Interviewer: The target is an RNA polymerase sigma-70 region 2 domain-containing protein from Actinoplanes, possibly just one domain of it, and the binder is an 83-residue minibinder.

Target sequence: MTMLSDQSLHQSLVSRIAAGDPAALRMLYGALCEAAYREIQRVLSHPHDVEAVVQATFVEVWWLARYHTQNDDIPAWVTAVAAHRAAERHRVVTSGAHLEEEDNRLILTRILG

Starting design: SEEFREFLALRLKYAKEGVEELREKGYDEEAVDKVEKYANKTIELLKNTDDFEEIYKKIQNIAQFLTYIMQGKDPDEVFKILN

Computed backbone of the complex, before any changes:
Amino acid sequence: MTMLSDQSLHQSLVSRIAAGDPAALRMLYGALCEAAYREIQRVLSHPHDVEAVVQATFVEVWWLARYHTQNDDIPAWVTAVAAHRAAERHRVVTSGAHLEEEDNRLILTRILG
Amino acid sequence: SEEFREFLALRLKYAKEGVEELREKGYDEEAVDKVEKYANKTIELLKNTDDFEEIYKKIQNIAQFLTYIMQGKDPDEVFKILN
């Protein structure tokens, strides 16, 4: 039997992301976006804020994948990133600080082509 | 890579803007000054090292500390936990 676990499949995607493969980033997004949205929506309700945090999350996953190729709980890692960025966004929104979400959108556009 | 360095530099720019906003809003000046010093040291470290994972962890610490300042938490307790 050559059946792979979800853990092995996620680790394979993370290894490909670390090697610069944007298709793997799209696949991991498809696998984990709902879990990320759930974490983000615990703190943020406005759709614009939620989308900005999702973008920030997957930019971060893109750059940090090389440190997680042996991580045996990729969903926990990605949802923790989402939770941290959501908390940060909540602070920024509450304080009235300026929001710079266009940079993450542009970075993802460059990554994904 | 230089692209990763640029990403980290951008995150530090946002961290510094957050520090200035909390200062302008009148949050605990001593706590804000501590976070500012930490951020400035992180900026200098980014110029002198390629240990980008360590820099990223420091950036996460800055963001968390700013959040705690807004919540009125004791910054010395926060620094002890995060460092």

How does the design sit?

Designer: All structures and outcomes here are computed predictions, untested by experiment. The binder uses its first and third helices. From the first, Glu3, Phe4 and Phe7 gather around the target's Trp63, while Arg11 forms salt bridges with the target's Glu60 and Glu88. From the third, Tyr56 hydrogen-bonds to that same Glu60, and Leu66 and Met70 rest against the target's Arg91.

Interviewer: What does the swap Met70Ile do?

Designer: Met70 lies against the target's Arg91, Thr94 and Ser95. Isoleucine is predicted to weaken binding. The variant has no reliable placement, but a shorter, branched side chain may reach that polar patch less easily.

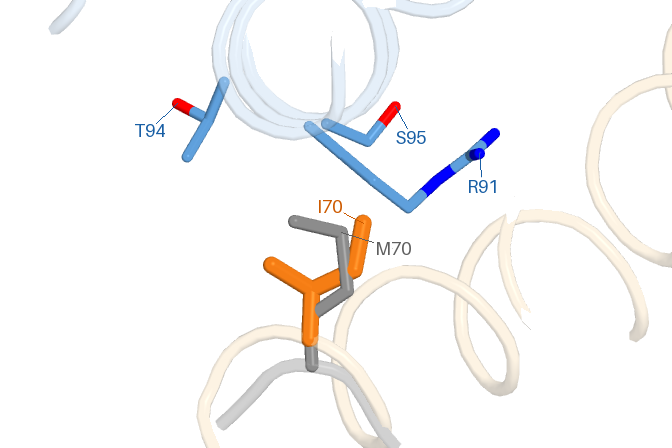
Met70Ile, overlaid on the earlier pose near Arg91, Thr94 and Ser95, with the old side chain gray, the new one orange and target residues blue. Only one of the repeated predictions is pictured each time, with dashes for its possible hydrogen bonds; the text counts only contacts that most of the models share.

Interviewer: And Leu66Val, a helical turn away?

Designer: Leu66 leans on the target's Arg91. With valine, the modelled interface deteriorates and the binder's position becomes uncertain. Valine is shorter and less suited to helices, and either could matter.

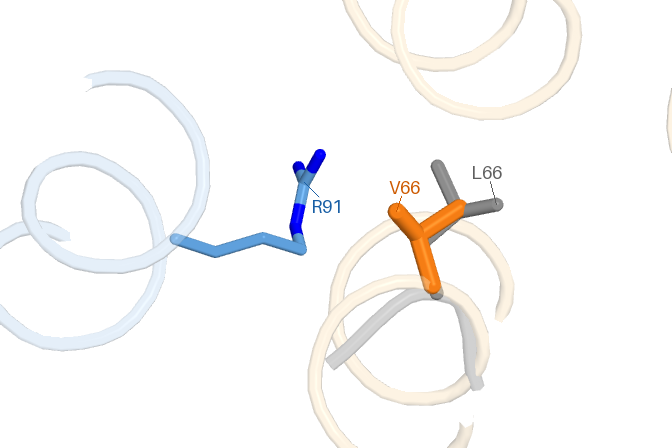
Leu66Val, overlaid on the earlier pose beside the target's Arg91.

Interviewer: What about Leu10Tyr together with Met70Arg?

Designer: Leu10, in the first helix, touches the target's Asp103, and Met70 meets Arg91, Thr94 and Ser95. The pair is predicted to be damaging, and no dependable pose emerges. Arginine facing Arg91 could cause repulsion, but the swaps cannot be judged separately.

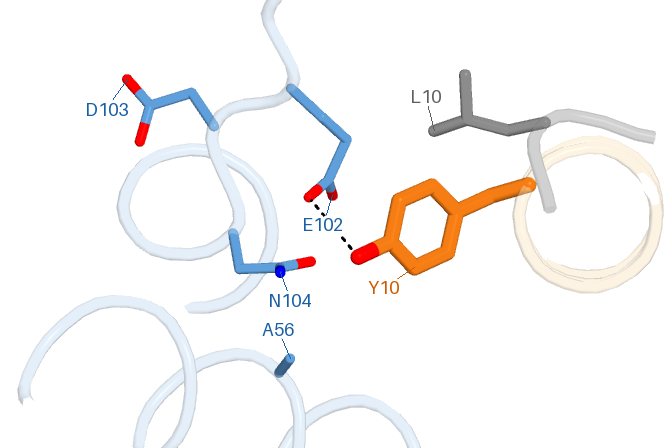
Leu10Tyr with the target's Ala56, Glu102, Asp103 and Asn104.

Interviewer: How does Leu10Thr fare alone?

Designer: It replaces the leucine against the target's Asp103, and predicted binding is weaker. Without a settled pose I can only suggest that leucine's bulk or its preference for helices is useful here.

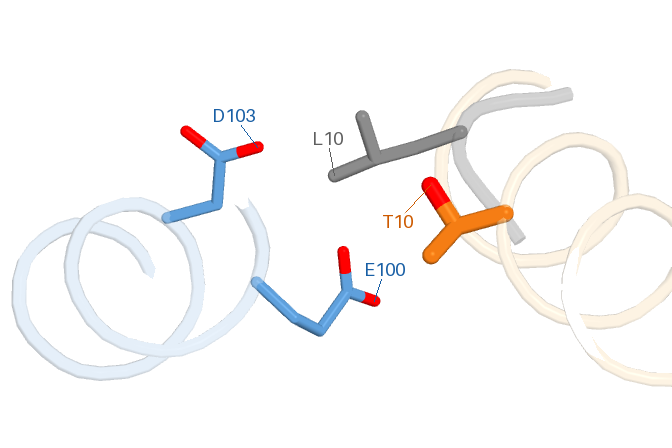
Leu10Thr with the target's Glu100 and Asp103.

Interviewer: What happens with a larger residue, Leu66Trp?

Designer: This again changes the leucine resting on the target's Arg91, and it is predicted to destabilize the complex. The docking is unclear. Since valine also loses, the site may need leucine's particular size and shape.

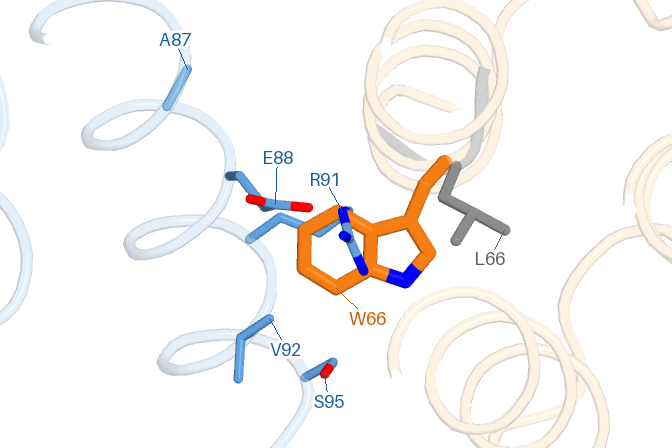
Leu66Trp, overlaid on the earlier pose near the target's Ala87, Glu88, Arg91, Val92 and Ser95.

Interviewer: And Ser1Arg, at the binder's tip?

Designer: Ser1 sits in a loop and only grazes the target's Trp63. Arginine is predicted to weaken binding, leaving the pose unresolved. So faint a starting contact does not explain the loss.

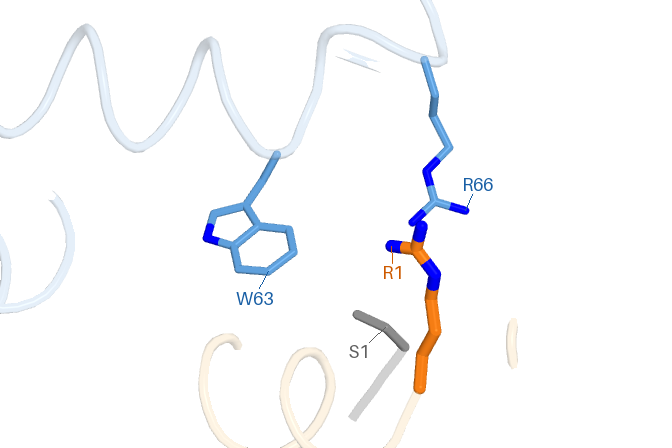
Ser1Arg, overlaid on the earlier pose near the target's Trp63 and Arg66.

Interviewer: What does Gln60Arg do in the third helix?

Designer: The binder's Gln60 brushes the target's Glu60 and His84. The modelled interface deteriorates, with no trustworthy arrangement. Arginine might seem a match for that glutamate, but the target's Arg85 and the binder's Arg11 may make extra positive charge unwelcome.

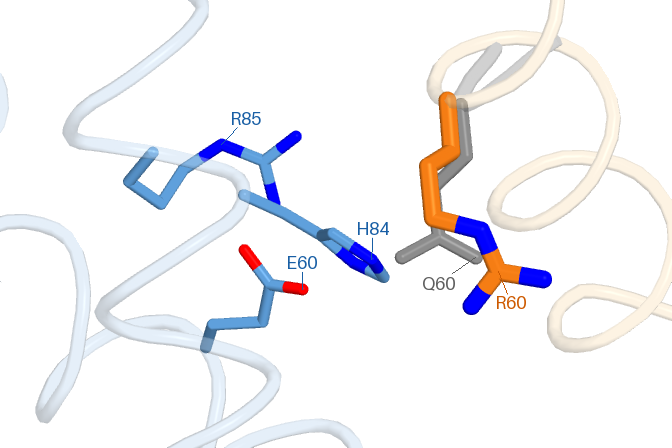
Gln60Arg, overlaid on the earlier pose near the target's Glu60, His84 and Arg85.

Interviewer: How about Met70Glu?

Designer: It replaces the methionine against the target's Arg91, Thr94 and Ser95, and is predicted to be advantageous, so this variant becomes the current lead. Glu70 lies along Arg91 and forms a salt bridge with it, probably supplying a charge match that isoleucine and arginine cannot.

Elsewhere, the binder's Phe7 gains contact with the target's Glu60 and Leu64, and Tyr14 with Glu88. Tyr14 loses its hydrogen bond to Asp103, while the binder's Glu21 and Leu66 come away from Ala97 and Arg91, respectively.

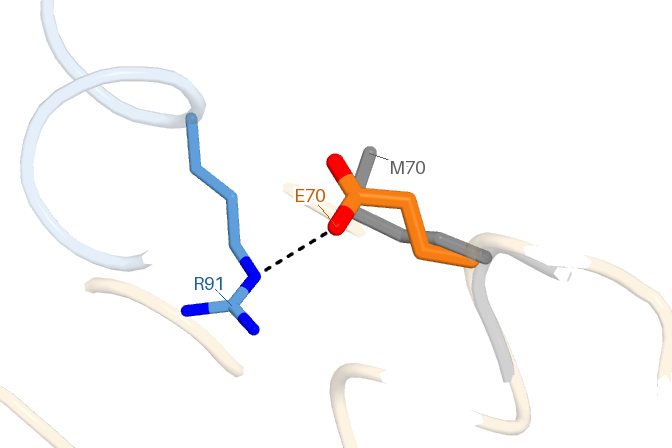
Met70Glu beside the target's Arg91, with the old binder overlaid on the new pose.

Interviewer: What follows from Glu70Ala?

Designer: Glu70 holds that salt bridge to the target's Arg91. With alanine, predicted binding is much weaker than for the current lead, and the binder has no clear placement. Alanine offers neither charge nor reach, which supports the charge pairing as the source of the earlier gain.

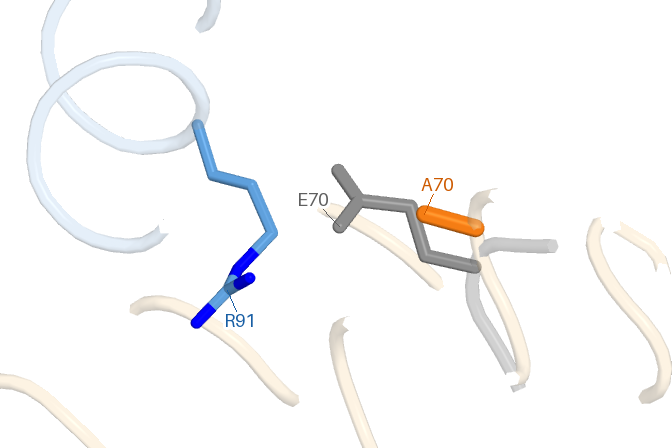
Glu70Ala beside the target's Arg91.

Interviewer: And Glu53Val?

Designer: Glu53, in the third helix, rests against the target's Tyr67. Valine is predicted to destabilize the complex severely, and the pose is uncertain. Glutamate's reach or its helix-friendly shape may matter, though this contact hardly explains the size of the drop.

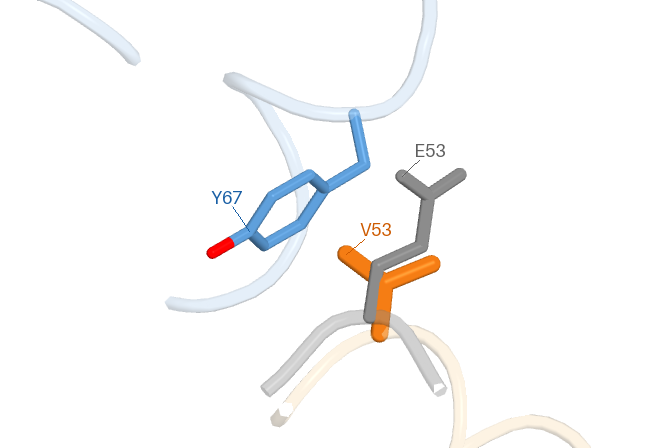
Glu53Val beside the target's Tyr67.

Interviewer: What does Thr67Ile do?

Designer: The binder's Thr67 makes only glancing contact with the target's Arg91. The modelled interface improves, and the swap joins the current lead. Ile67 settles against the target's His84 and Ala87, so its larger hydrocarbon side chain probably covers surface that threonine leaves open.

The binder's Ala63 now touches His84 too, Gln64 hydrogen-bonds to it, and Leu66 returns to Arg91. Phe7 loses the target's Val59.

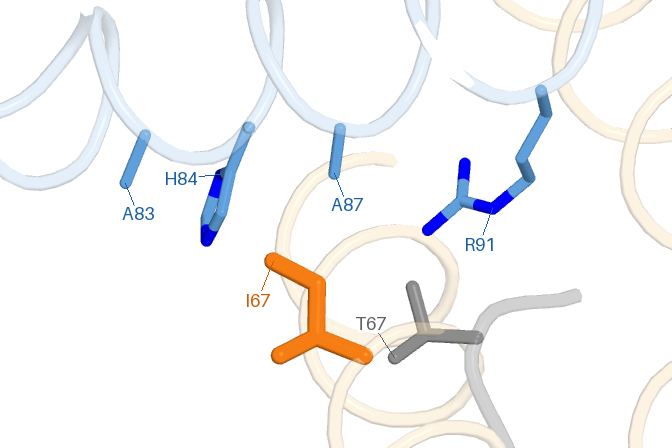
Thr67Ile with the target's Ala83, His84, Ala87 and Arg91.

Interviewer: Arg11Lys keeps the positive charge. How does it fare?

Designer: In the current lead, Arg11 forms a salt bridge with the target's Glu88 and lies against Arg85, despite their like charges. Lysine is predicted to be highly damaging, and no convincing pose remains. Charge alone seems insufficient. Arginine's flat guanidinium group can donate hydrogen bonds in several directions and stack against another arginine, which lysine cannot reproduce.

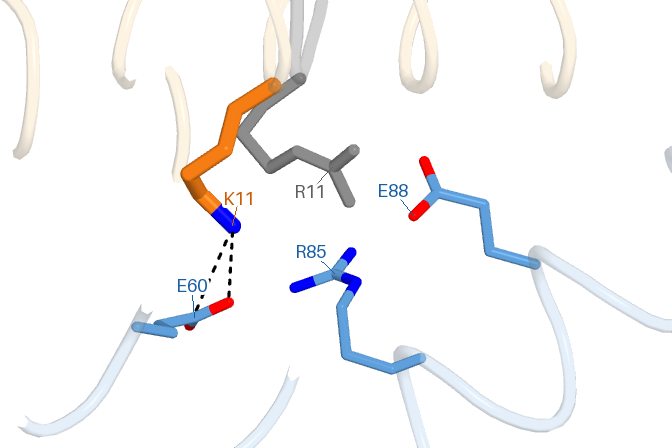
Arg11Lys with the target's Glu60, Arg85 and Glu88.

Interviewer: What about Gln64Glu?

Designer: The binder's Gln64 hydrogen-bonds to the target's His84. Glutamate is predicted to strengthen binding and is carried forward. It keeps the hydrogen bond and also rests against the histidine. A carboxylate is a good acceptor, and negative charge may suit a helix bearing His84, Arg85 and Arg91.

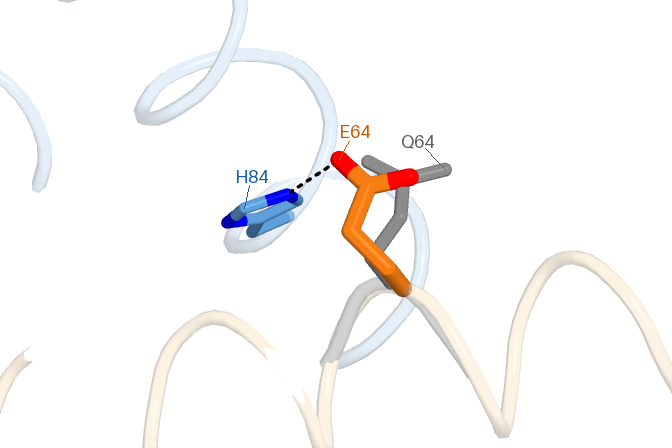
Gln64Glu beside the target's His84.

Interviewer: And Arg11Tyr?

Designer: Arg11 now pairs with the target's Glu88 and Glu100, still alongside Arg85. With tyrosine, the modelled interface deteriorates sharply and the placement is unreliable. Tyrosine is flat but uncharged, while lysine is charged but not flat, so the site probably wants both properties.

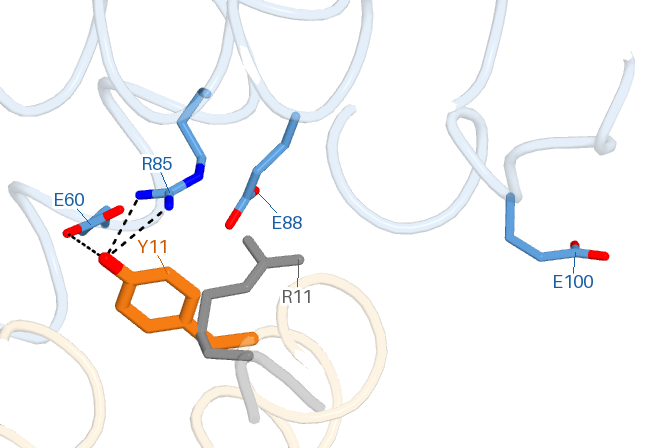
Arg11Tyr with the target's Glu60, Arg85, Glu88 and Glu100.

Interviewer: What happens with Leu66Asn?

Designer: Leu66 lies against the target's Arg91, and with asparagine predicted binding is far weaker. Asn66 scarcely reaches the arginine. The binder's Arg11 also loses its salt bridge to Glu100, and Tyr14 comes away from Glu88 and Glu100. Taken with valine and tryptophan, this suggests that a nonpolar side chain of leucine's shape fits best against the hydrocarbon stem of Arg91.

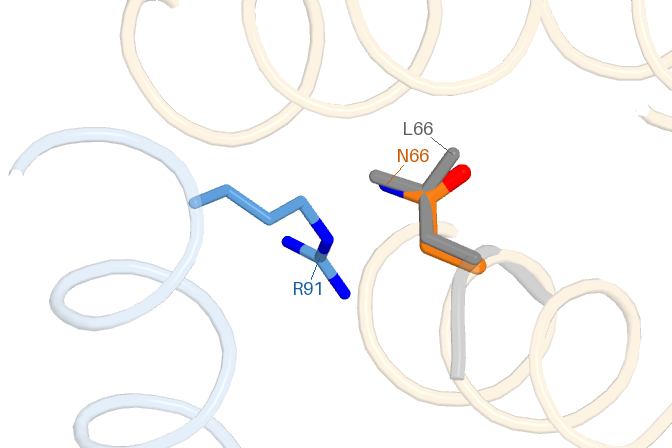
Leu66Asn beside the target's Arg91.

Interviewer: How do Val35Ala and Ala63Ser fare together?

Designer: Val35, in the binder's second helix, has no consistent target contact, while Ala63 touches the target's His84. The pair is predicted to stabilize the complex, and both enter the current lead. Ser63 stays against His84 and adds a hydrogen bond, while Ala35 remains off the interface.

The binder's Phe7 regains Val59, but Glu64 gives up its hydrogen bond and packing with His84, and Arg11 loses Glu100. The serine's bond is a plausible cause of the gain, though an effect of Ala35 on the fold cannot be excluded.

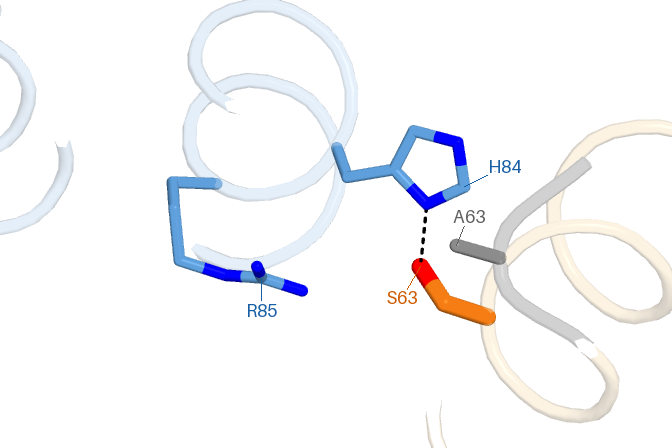
Ala63Ser with the target's His84 and Arg85.

Interviewer: And Leu10Ser with Glu64Asp?

Designer: At this stage Leu10 has no lasting target contact, and Glu64 only skims the target's His84. The combination is predicted to weaken binding. Ser10 hydrogen-bonds to the target's Glu102 and Asp64 to His84, but Ser63 loses its own bond to that histidine. Asp64 may compete with Ser63, or losing leucine may unsettle the first helix, as it might with threonine. Neither swap can be singled out.

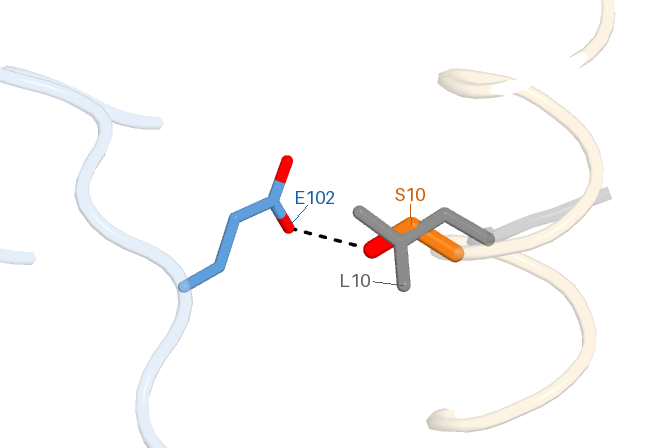
Leu10Ser beside the target's Glu102.

Interviewer: Which design comes out best overall?

Designer: The one carrying Val35Ala, Ala63Ser, Gln64Glu, Thr67Ile and Met70Glu. Its predicted binding is much stronger than the starting design's, and its interface is modelled with confidence.

Final design: SEEFREFLALRLKYAKEGVEELREKGYDEEAVDKAEKYANKTIELLKNTDDFEEIYKKIQNISEFLIYIEQGKDPDEVFKILN

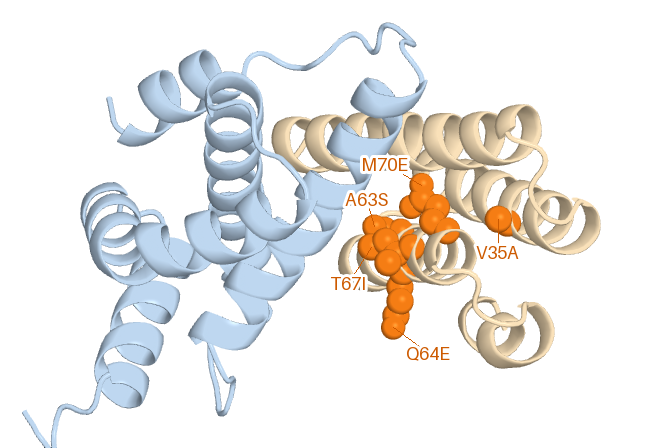
The whole final complex, with the target pale blue, the binder pale orange and side chains that differ from the start as orange spheres.

Interviewer: So what does this target want from a binder?

Designer: The predictions favor a third helix matched to the target's His84, Ala87 and Arg91. That means glutamate at binder position 70 to pair with Arg91, leucine at 66 to lie against it, and isoleucine at 67 to cover His84 and Ala87. The histidine also seems to welcome a hydrogen-bonding partner. Glu64 fills that role until Ser63 takes over, although the serine appears only together with Ala35.

On the first helix, they favor arginine at 11, facing the target's Glu88. The binder's Phe4, Phe7 and Tyr56 cover the patch formed by the target's Val59, Glu60, Trp63 and Leu64. Tyr14 meets the target's Glu88 and Glu100, and Glu21 and Lys25 hydrogen-bond to its Ser95 and Thr94. No variant changes these aromatic or edge residues, so their importance is inferred from contacts alone.

The predictions argue against replacing Arg11, even with lysine, removing the charge at 70, or making position 66 smaller, bulkier or polar. They also disfavor valine at 53, threonine at 10 and arginine at 1 or 60. New hydrogen bonds are no guarantee of a better modelled interface, particularly when an existing one is lost in exchange.